# Shaping a nanobody against a bacterial BRCT domain-containing protein

The target was a bacterial BRCT domain-containing protein: MNPDNPFIGKSIAVTGKLDNYTRDGIKARLLELGAKPVSKVSGRTDYLILGTRPGNKLVKALALEITVLSEQEFERMNS

The starting nanobody, numbered sequentially along its chain, was: QVQLQESGGGLVQAGGSLRLSCAASGNTSSLGYMGWYRQAPGKEREFVAAIVWDDETFYADSVKGRFTISRDNAKNTVYLQMNSLKPEDTAVYYCASTNRNYWGQGTQVTVSS

Predicted starting complex, target first:
Amino acid sequence: MNPDNPFIGKSIAVTGKLDNYTRDGIKARLLELGAKPVSKVSGRTDYLILGTRPGNKLVKALALEITVLSEQEFERMNS
Amino acid sequence: QVQLQESGGGLVQAGGSLRLSCAASGNTSSLGYMGWYRQAPGKEREFVAAIVWDDETFYADSVKGRFTISRDNAKNTVYLQMNSLKPEDTAVYYCASTNRNYWGQGTQVTVSS
């Protein structure tokens, strides 16, 4: 585990379809990074990873001013 | 990394229209959405509208049917067409994008009765 990664201890939701991950794959990756994958967006959510066709999770995240990351931004923050 | 520049604000009579623009520059290839927030004096900032990279659009209930967000990919520019403006729409309008660290400086919209 990279101790400097920004996702340790963070609650992270995912919406839409990602290019490089299945649903199970992104959950496993988040756990590997020390993050807490969450299925719903709430005021305690730290990040939302945005795929294509994101649906209503995006609306809720924007209304709560949760930080939204593209898949590319997520990948860059881990490199 | 990414700079956002808002324009198009101004003073308009109730019932009128304005079109805001937000031009993005820098490393824009990784942006997942662009959108608009607004903040009136003494109030919390609120979400207005967003457009994602696949062109799906989202709106706050207070502006649905009156505002339309669109994008010109050739210019890396997002527009907010605001119709049927009300005094309650008076605010500084901010452009925003992914990672929320990309905010413009804001553009003032004032709707007089």

All structures here were generated by modelling, and all effects on binding were predicted from them rather than measured.

## 1. Ala50Val and Thr98Asn

The first candidate combined Ala50Val in the binder's CDR2 loop with Thr98Asn in CDR3, and it underperformed the starting design in silico. Neither nanobody could be placed reliably on the target, so contacts could not explain the difference. Both replacements were dropped.

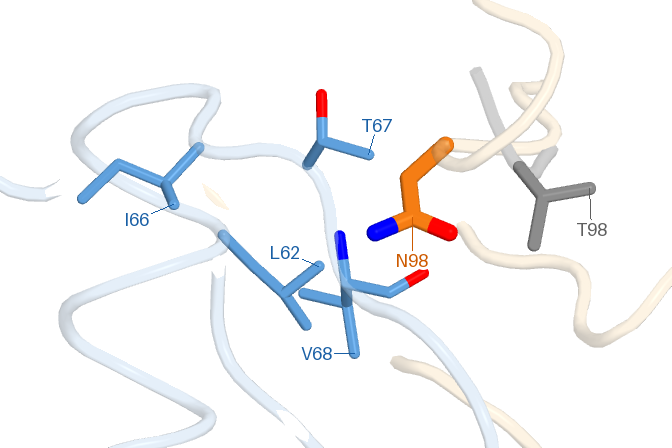
Thr98Asn near target Leu62, Ile66, Thr67 and Val68, with the old binder laid onto the new pose (old side chain gray, new one orange, target residues blue). Only one of the repeated predictions is pictured each time, with dashes for its possible hydrogen bonds; a bond that most other predictions lack is treated as absent in the text.

## 2. Gly32Tyr

With Gly32Tyr in CDR1, predicted affinity fell. A large aromatic ring replaced the smallest residue, but the binding geometry remained uncertain and offered no explanation. The starting sequence stayed the best design so far.

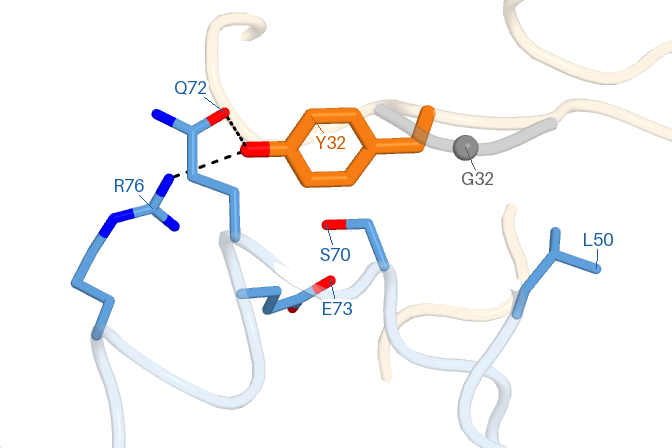
Gly32Tyr with target Leu50, Ser70, Gln72, Glu73 and Arg76.

## 3. Arg100Phe

Arg100Phe in CDR3 was expected to enhance affinity. The nanobody now took up a well-defined position, with Phe100 against target Glu65, Ile66 and Thr67. A flat, nonpolar ring may have settled on this loop more readily than a flexible, charged arginine, despite the nearby glutamate. This candidate became the best design so far.

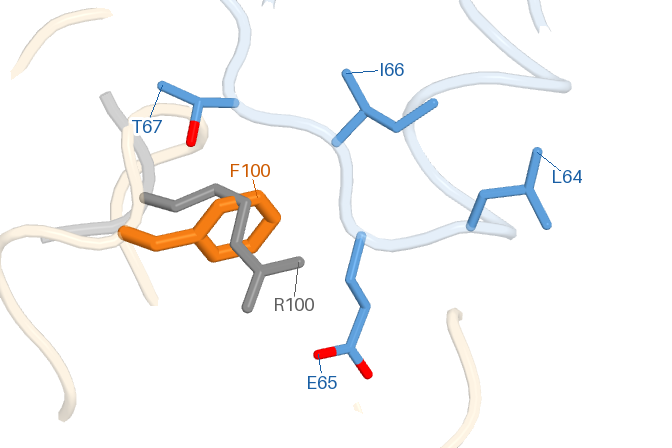
Arg100Phe beside target Leu64, Glu65, Ile66 and Thr67.

## 4. Phe58Arg and Phe100Glu

When Phe58Arg in CDR2 was paired with Phe100Glu in CDR3, the modelled interface deteriorated sharply. Binder Phe58 had covered target Pro54, Leu58 and Val59, while Phe100 had rested on the target's Glu65 to Thr67 stretch. With both rings exchanged for charges, the nanobody no longer docked convincingly. Burying a charge on nonpolar surface is costly, and Glu100 might also have repelled target Glu65, so either replacement could have been responsible. Neither was kept.

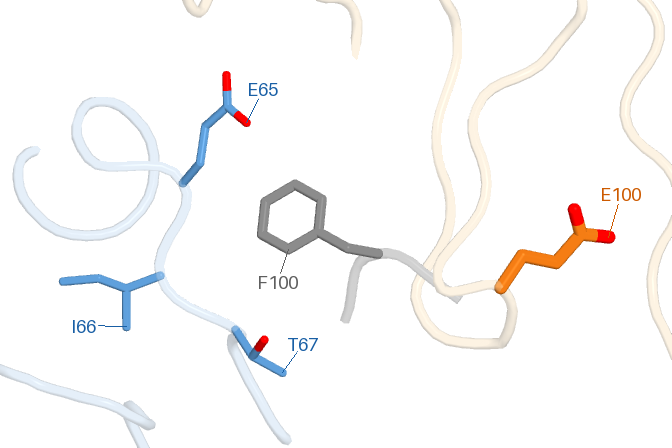
Phe100Glu near target Glu65, Ile66 and Thr67, with the variant laid onto the earlier design's pose.

## 5. Leu31Phe

Leu31Phe in CDR1 left predicted affinity essentially unchanged. Both side chains only grazed target Glu73, suggesting a peripheral position where extra bulk had little to engage. The binder retained Leu31.

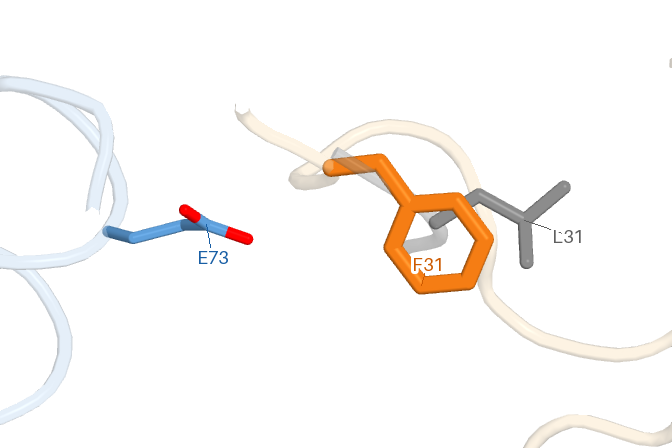
Leu31Phe next to target Glu73.

## 6. Val52Ile and Asn101Ala

The predicted effect of Val52Ile in CDR2 together with Asn101Ala in CDR3 was positive. Binder Val52 had leaned on target Leu50, whereas isoleucine, larger by one carbon, met target Pro54. Binder position 101 made no lasting contact in either form. A better nonpolar fit at position 52 was plausible, although an indirect contribution from the alanine could not be excluded. Both were carried forward.

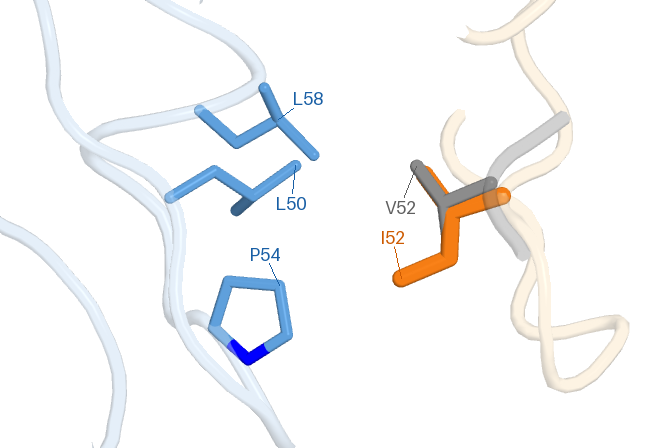
Val52Ile among target Leu50, Pro54 and Leu58.

## 7. Ile52Phe

Predicted affinity fell steeply with Ile52Phe in CDR2. Isoleucine had sat against target Pro54, but with phenylalanine the binder had no dependable placement. Since both residues are hydrophobic, size and shape were the likely problem: a site that accommodated valine or isoleucine may have lacked room for a rigid ring. Ile52 stayed.

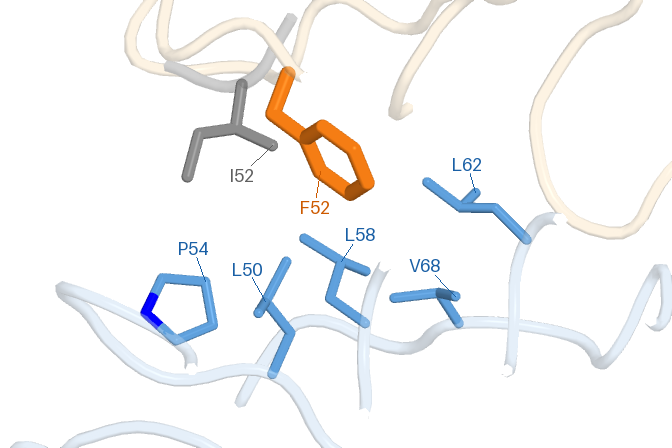
Ile52Phe with target Leu50, Pro54, Leu58, Leu62 and Val68.

## 8. Tyr33Gln and Phe58Leu

A candidate carrying Tyr33Gln in CDR1 and Phe58Leu in CDR2 greatly underperformed the best design so far in silico. Binder Tyr33 had contacted target Leu50, and Phe58 had spanned target Pro54, Leu58 and Val59. Without these rings, the binding arrangement became uncertain. Polar glutamine and smaller leucine probably supplied too little nonpolar surface, though their separate effects were unknown. The pair was discarded.

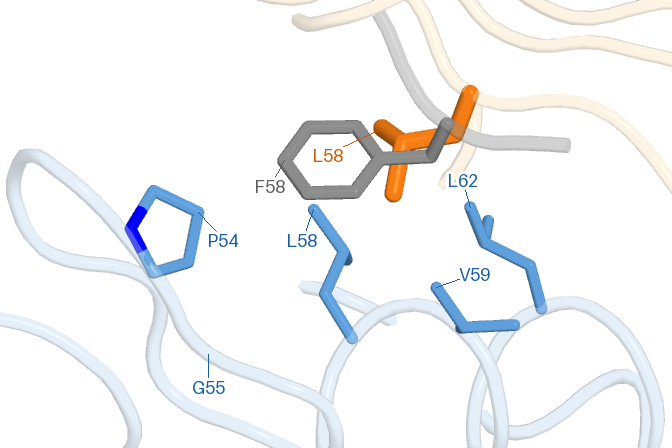
Phe58Leu near target Pro54, Gly55, Leu58, Val59 and Leu62.

## 9. Gly32Leu

Gly32Leu in CDR1 improved the modelled interface markedly. Glycine had made no persistent contact, whereas leucine lay along target Val68, Leu69 and Ser70, apparently filling unused space. Tyrosine had not helped here in the starting design, so either side-chain shape or the surrounding sequence seemed to matter.

Other contacts shifted too. Binder Tyr33 moved from target Leu50 to Leu62 and Val68, binder Asn99 took over from Phe100 at target Thr67, and binder Thr98 left target Leu62. Leu32 was adopted.

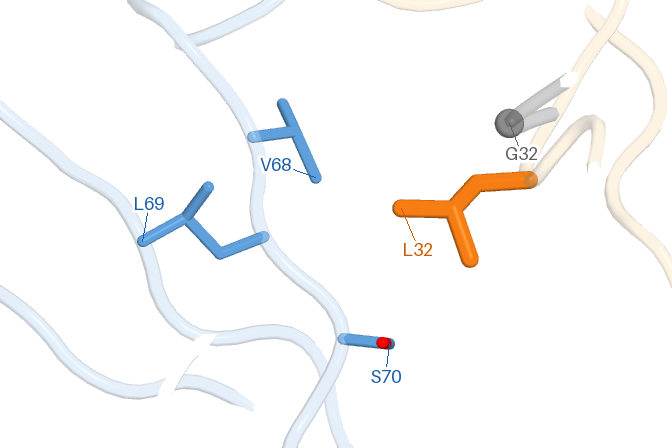
Gly32Leu alongside target Val68, Leu69 and Ser70.

## 10. Tyr33Trp and Met34Thr

Predicted affinity rose with the adjacent CDR1 replacements Tyr33Trp and Met34Thr. Tryptophan kept the tyrosine's contact with target Leu62 but not with Val68, and binder position 34 had no stable target partner before or after. Meanwhile, binder Leu32 reached target Leu50, and binder Asn99 lost a hydrogen bond to the target's Val68 backbone. The pair may have reseated CDR1 well enough to outweigh that loss, but neither could be credited alone. Both were kept.

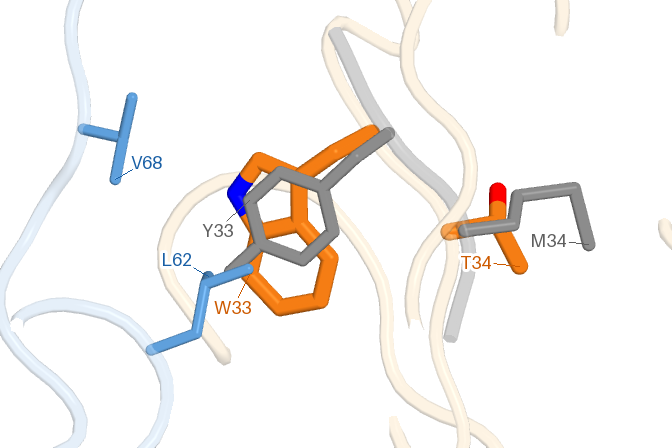
Tyr33Trp and Met34Thr with target Leu62 and Val68.

## 11. Thr98Gly

With Thr98Gly in CDR3, the candidate outperformed the best design so far in silico. Threonine had only brushed target Val68, and glycine made no sustained contact. Its binder neighbour Asn99, however, now nestled against Val68 and recovered the backbone hydrogen bond. Removing a branched side chain probably gave the loop the room or flexibility to approach more closely. Gly98 was carried forward.

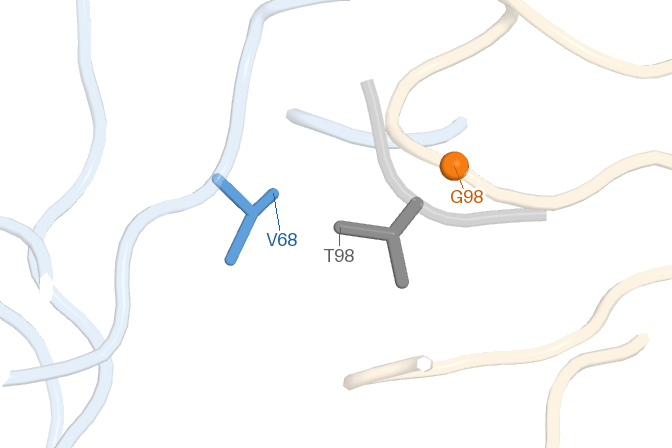
Thr98Gly beside target Val68.

## 12. Leu32Gly and Trp33Tyr

Leu32Gly and Trp33Tyr, both returns to the original CDR1 residues, were expected to reduce affinity greatly. Glycine gave up all of the leucine's contacts with target Leu50, Val68, Leu69 and Ser70, while tyrosine held target Leu62 and added Val68. Given the result for Gly32Leu alone, the missing leucine was probably the main cause. Neither reversal was kept.

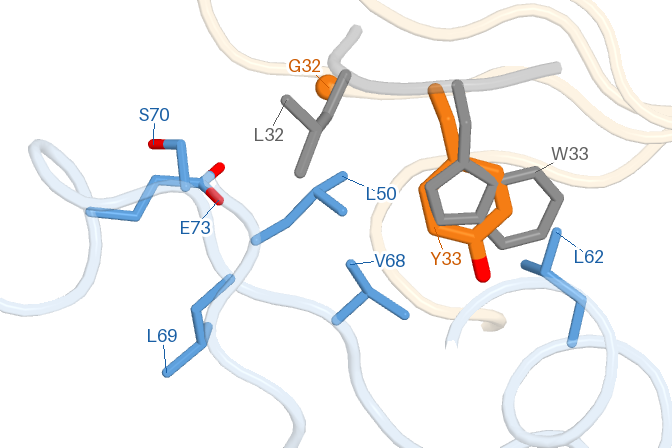
Leu32Gly and Trp33Tyr with target Leu50, Leu62, Val68, Leu69, Ser70 and Glu73.

## 13. Asn99Val and Phe100Pro

In CDR3, Asn99Val with Phe100Pro had a negative predicted effect. Valine still touched target Thr67 but lost both the packing and the hydrogen bond at Val68. Proline did not maintain the phenylalanine's contact with target Glu65, which binder Trp103 now met instead. Valine's side chain cannot form hydrogen bonds and proline restricts the backbone, so either could have disturbed the loop's fit. The candidate was set aside.

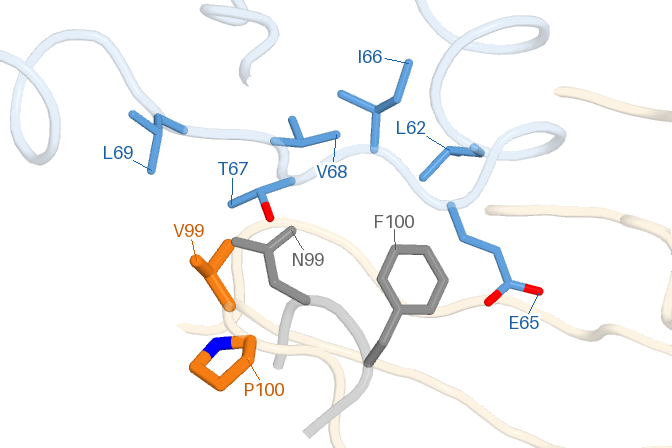
Asn99Val and Phe100Pro near target Leu62 and the stretch from Glu65 to Leu69.

## 14. Thr28Ile and Phe58Asn

The modelled interface deteriorated with Thr28Ile in CDR1 and Phe58Asn in CDR2. Binder position 28 did not engage the target in either form. Asn58 reached only target Leu58, giving up Pro54 and Val59, which suggested that a small polar group covered this hydrophobic patch poorly. Elsewhere, binder Ile52 gained target Leu50, while binder Asn99 lost its packing against target Val68. Both replacements were dropped.

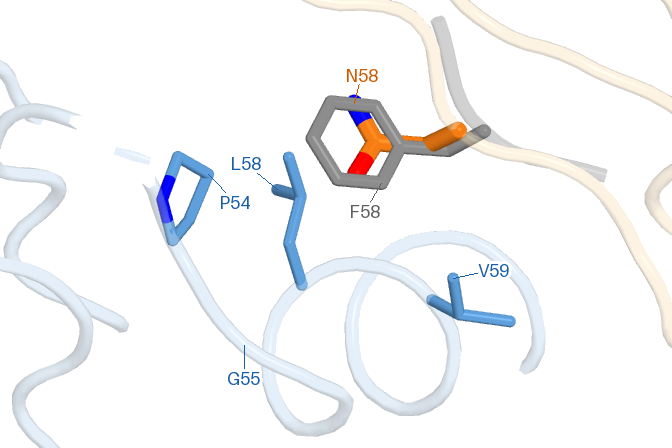
Phe58Asn with target Pro54, Gly55, Leu58 and Val59.

## 15. Leu32Lys and Asn99Phe

Combining Leu32Lys in CDR1 with Asn99Phe in CDR3 made predicted affinity fall sharply. Lysine abandoned the leucine's site and lay against target Glu73. Phenylalanine covered target Thr67, Val68 and Leu69 but lacked the asparagine's backbone hydrogen bond. Binder Trp33 also gained target Val68, and binder Ile52 and Trp53 gained target Leu50. These additions apparently could not make up for the lost interactions, and the candidate was rejected.

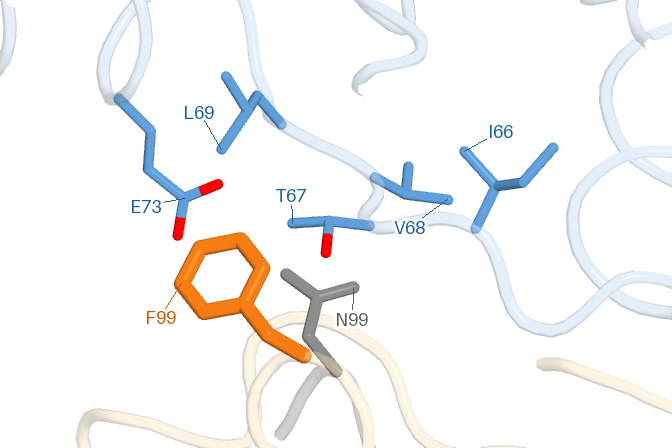
Asn99Phe beside target Ile66, Thr67, Val68, Leu69 and Glu73.

## 16. Trp33Phe and Ile52Val

The candidate with Trp33Phe in CDR1 and Ile52Val in CDR2 underperformed in silico. The smaller ring touched target Val68 as well as Leu62, but valine lost target Pro54 and merely skimmed Leu58. Binder Leu32 also slipped off target Leu50, while binder Trp103 picked up target Glu65. Shrinking both side chains may have loosened the hydrophobic fit. Trp33 and Ile52 remained.

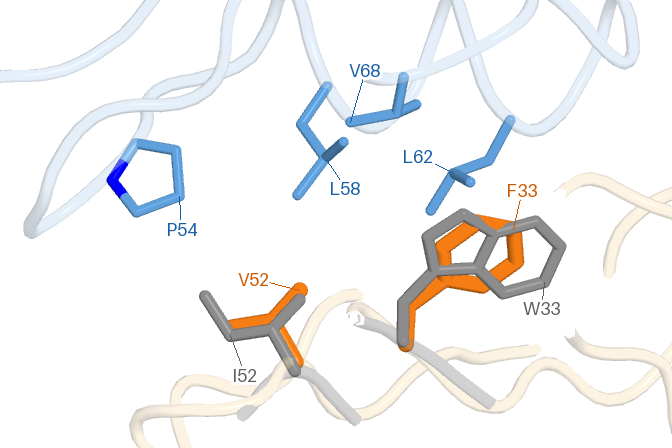
Trp33Phe and Ile52Val among target Pro54, Leu58, Leu62 and Val68.

## 17. Trp33Tyr and Trp53Arg

Trp33Tyr in CDR1 plus Trp53Arg in CDR2 was expected to reduce affinity. Tyrosine kept target Leu62 and added Val68, while arginine lost the faint contact that binder Trp53 had made with target Thr52. These modest differences did not clearly explain the outcome. Both tryptophans were retained.

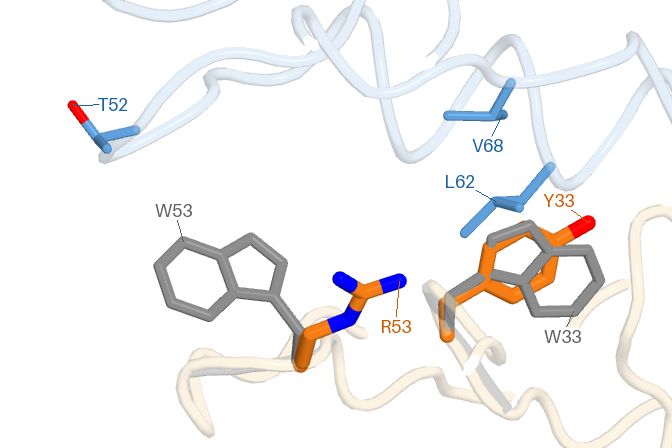
Trp33Tyr and Trp53Arg with target Thr52, Leu62 and Val68.

## 18. Leu32Thr and Asn99Phe

For Leu32Thr in CDR1 with Asn99Phe in CDR3, the predicted effect was negative. Threonine kept target Ser70 and formed a hydrogen bond to Glu73, but surrendered Leu50, Val68 and Leu69. Phenylalanine met target Thr67, Leu69 and Glu73 without bonding to the Val68 backbone. Binder Trp33, Tyr37 and Trp53 gained contacts with target Val68, Glu65 and Leu50, respectively. The new interactions seemed a poor exchange for the leucine's packing and the asparagine's hydrogen bond, and neither replacement was adopted.

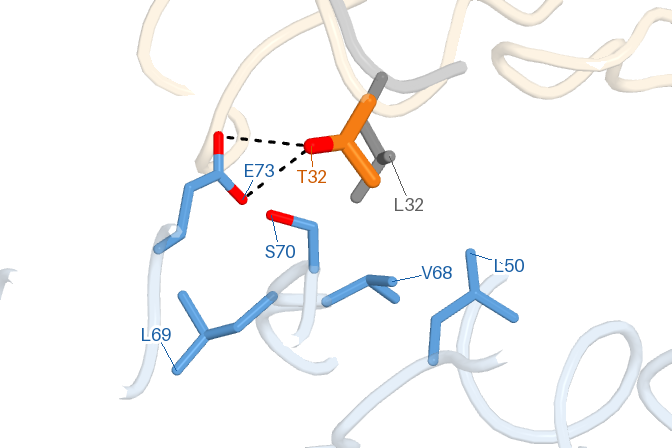
Leu32Thr near target Leu50, Val68, Leu69, Ser70 and Glu73.

## The final design and what the target favors

The best design overall was candidate 11: QVQLQESGGGLVQAGGSLRLSCAASGNTSSLLWTGWYRQAPGKEREFVAAIIWDDETFYADSVKGRFTISRDNAKNTVYLQMNSLKPEDTAVYYCASGNFAYWGQGTQVTVSS

It carried Gly32Leu, Tyr33Trp, Met34Thr, Val52Ile, Thr98Gly, Arg100Phe and Asn101Ala. It far outperformed the starting nanobody in silico, and its interface was modelled with confidence.

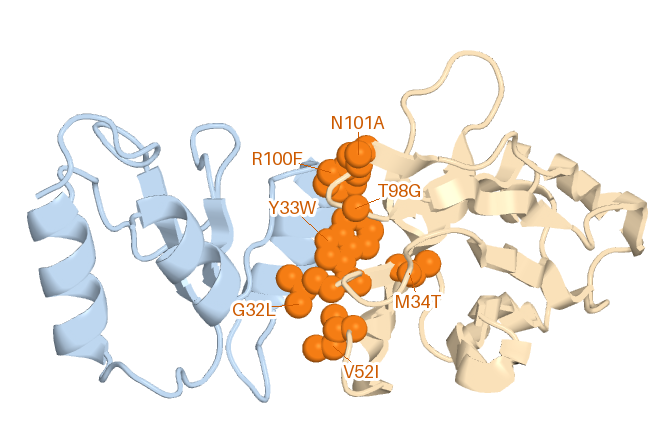
The final complex, with the target pale blue, the binder pale orange and the side chains that differ from the start as orange spheres.

The predictions favored well-fitted nonpolar side chains over the target's hydrophobic surface. The clearest case was leucine at binder position 32, against target Leu50 and Val68 to Ser70. They also favored a medium-sized, branched residue at 52, with isoleucine meeting target Pro54, and phenylalanine at 100 beside target Glu65.

Paired replacements gave less direct support for binder Trp33 on target Leu62, binder Phe58 across target Pro54, Leu58 and Val59, and binder Asn99 bonded to the target's Val68 backbone. Glycine at 98 appeared to help that bond form.

The binder's framework also contributed, through residues that were never varied. Tyr37 rested on target Leu62 and hydrogen-bonded to its backbone, Phe47 covered target Val59, Leu62 and Ala63, and Arg45 formed a salt bridge with target Glu65.

The predictions argued against phenylalanine at binder position 52, and against combinations that put polar or charged residues at 32 or 58, removed the ring at 58 or 100, or traded Asn99 for a nonpolar residue. They favored preserving the close hydrophobic fit and the backbone hydrogen bond together over collecting extra contacts elsewhere.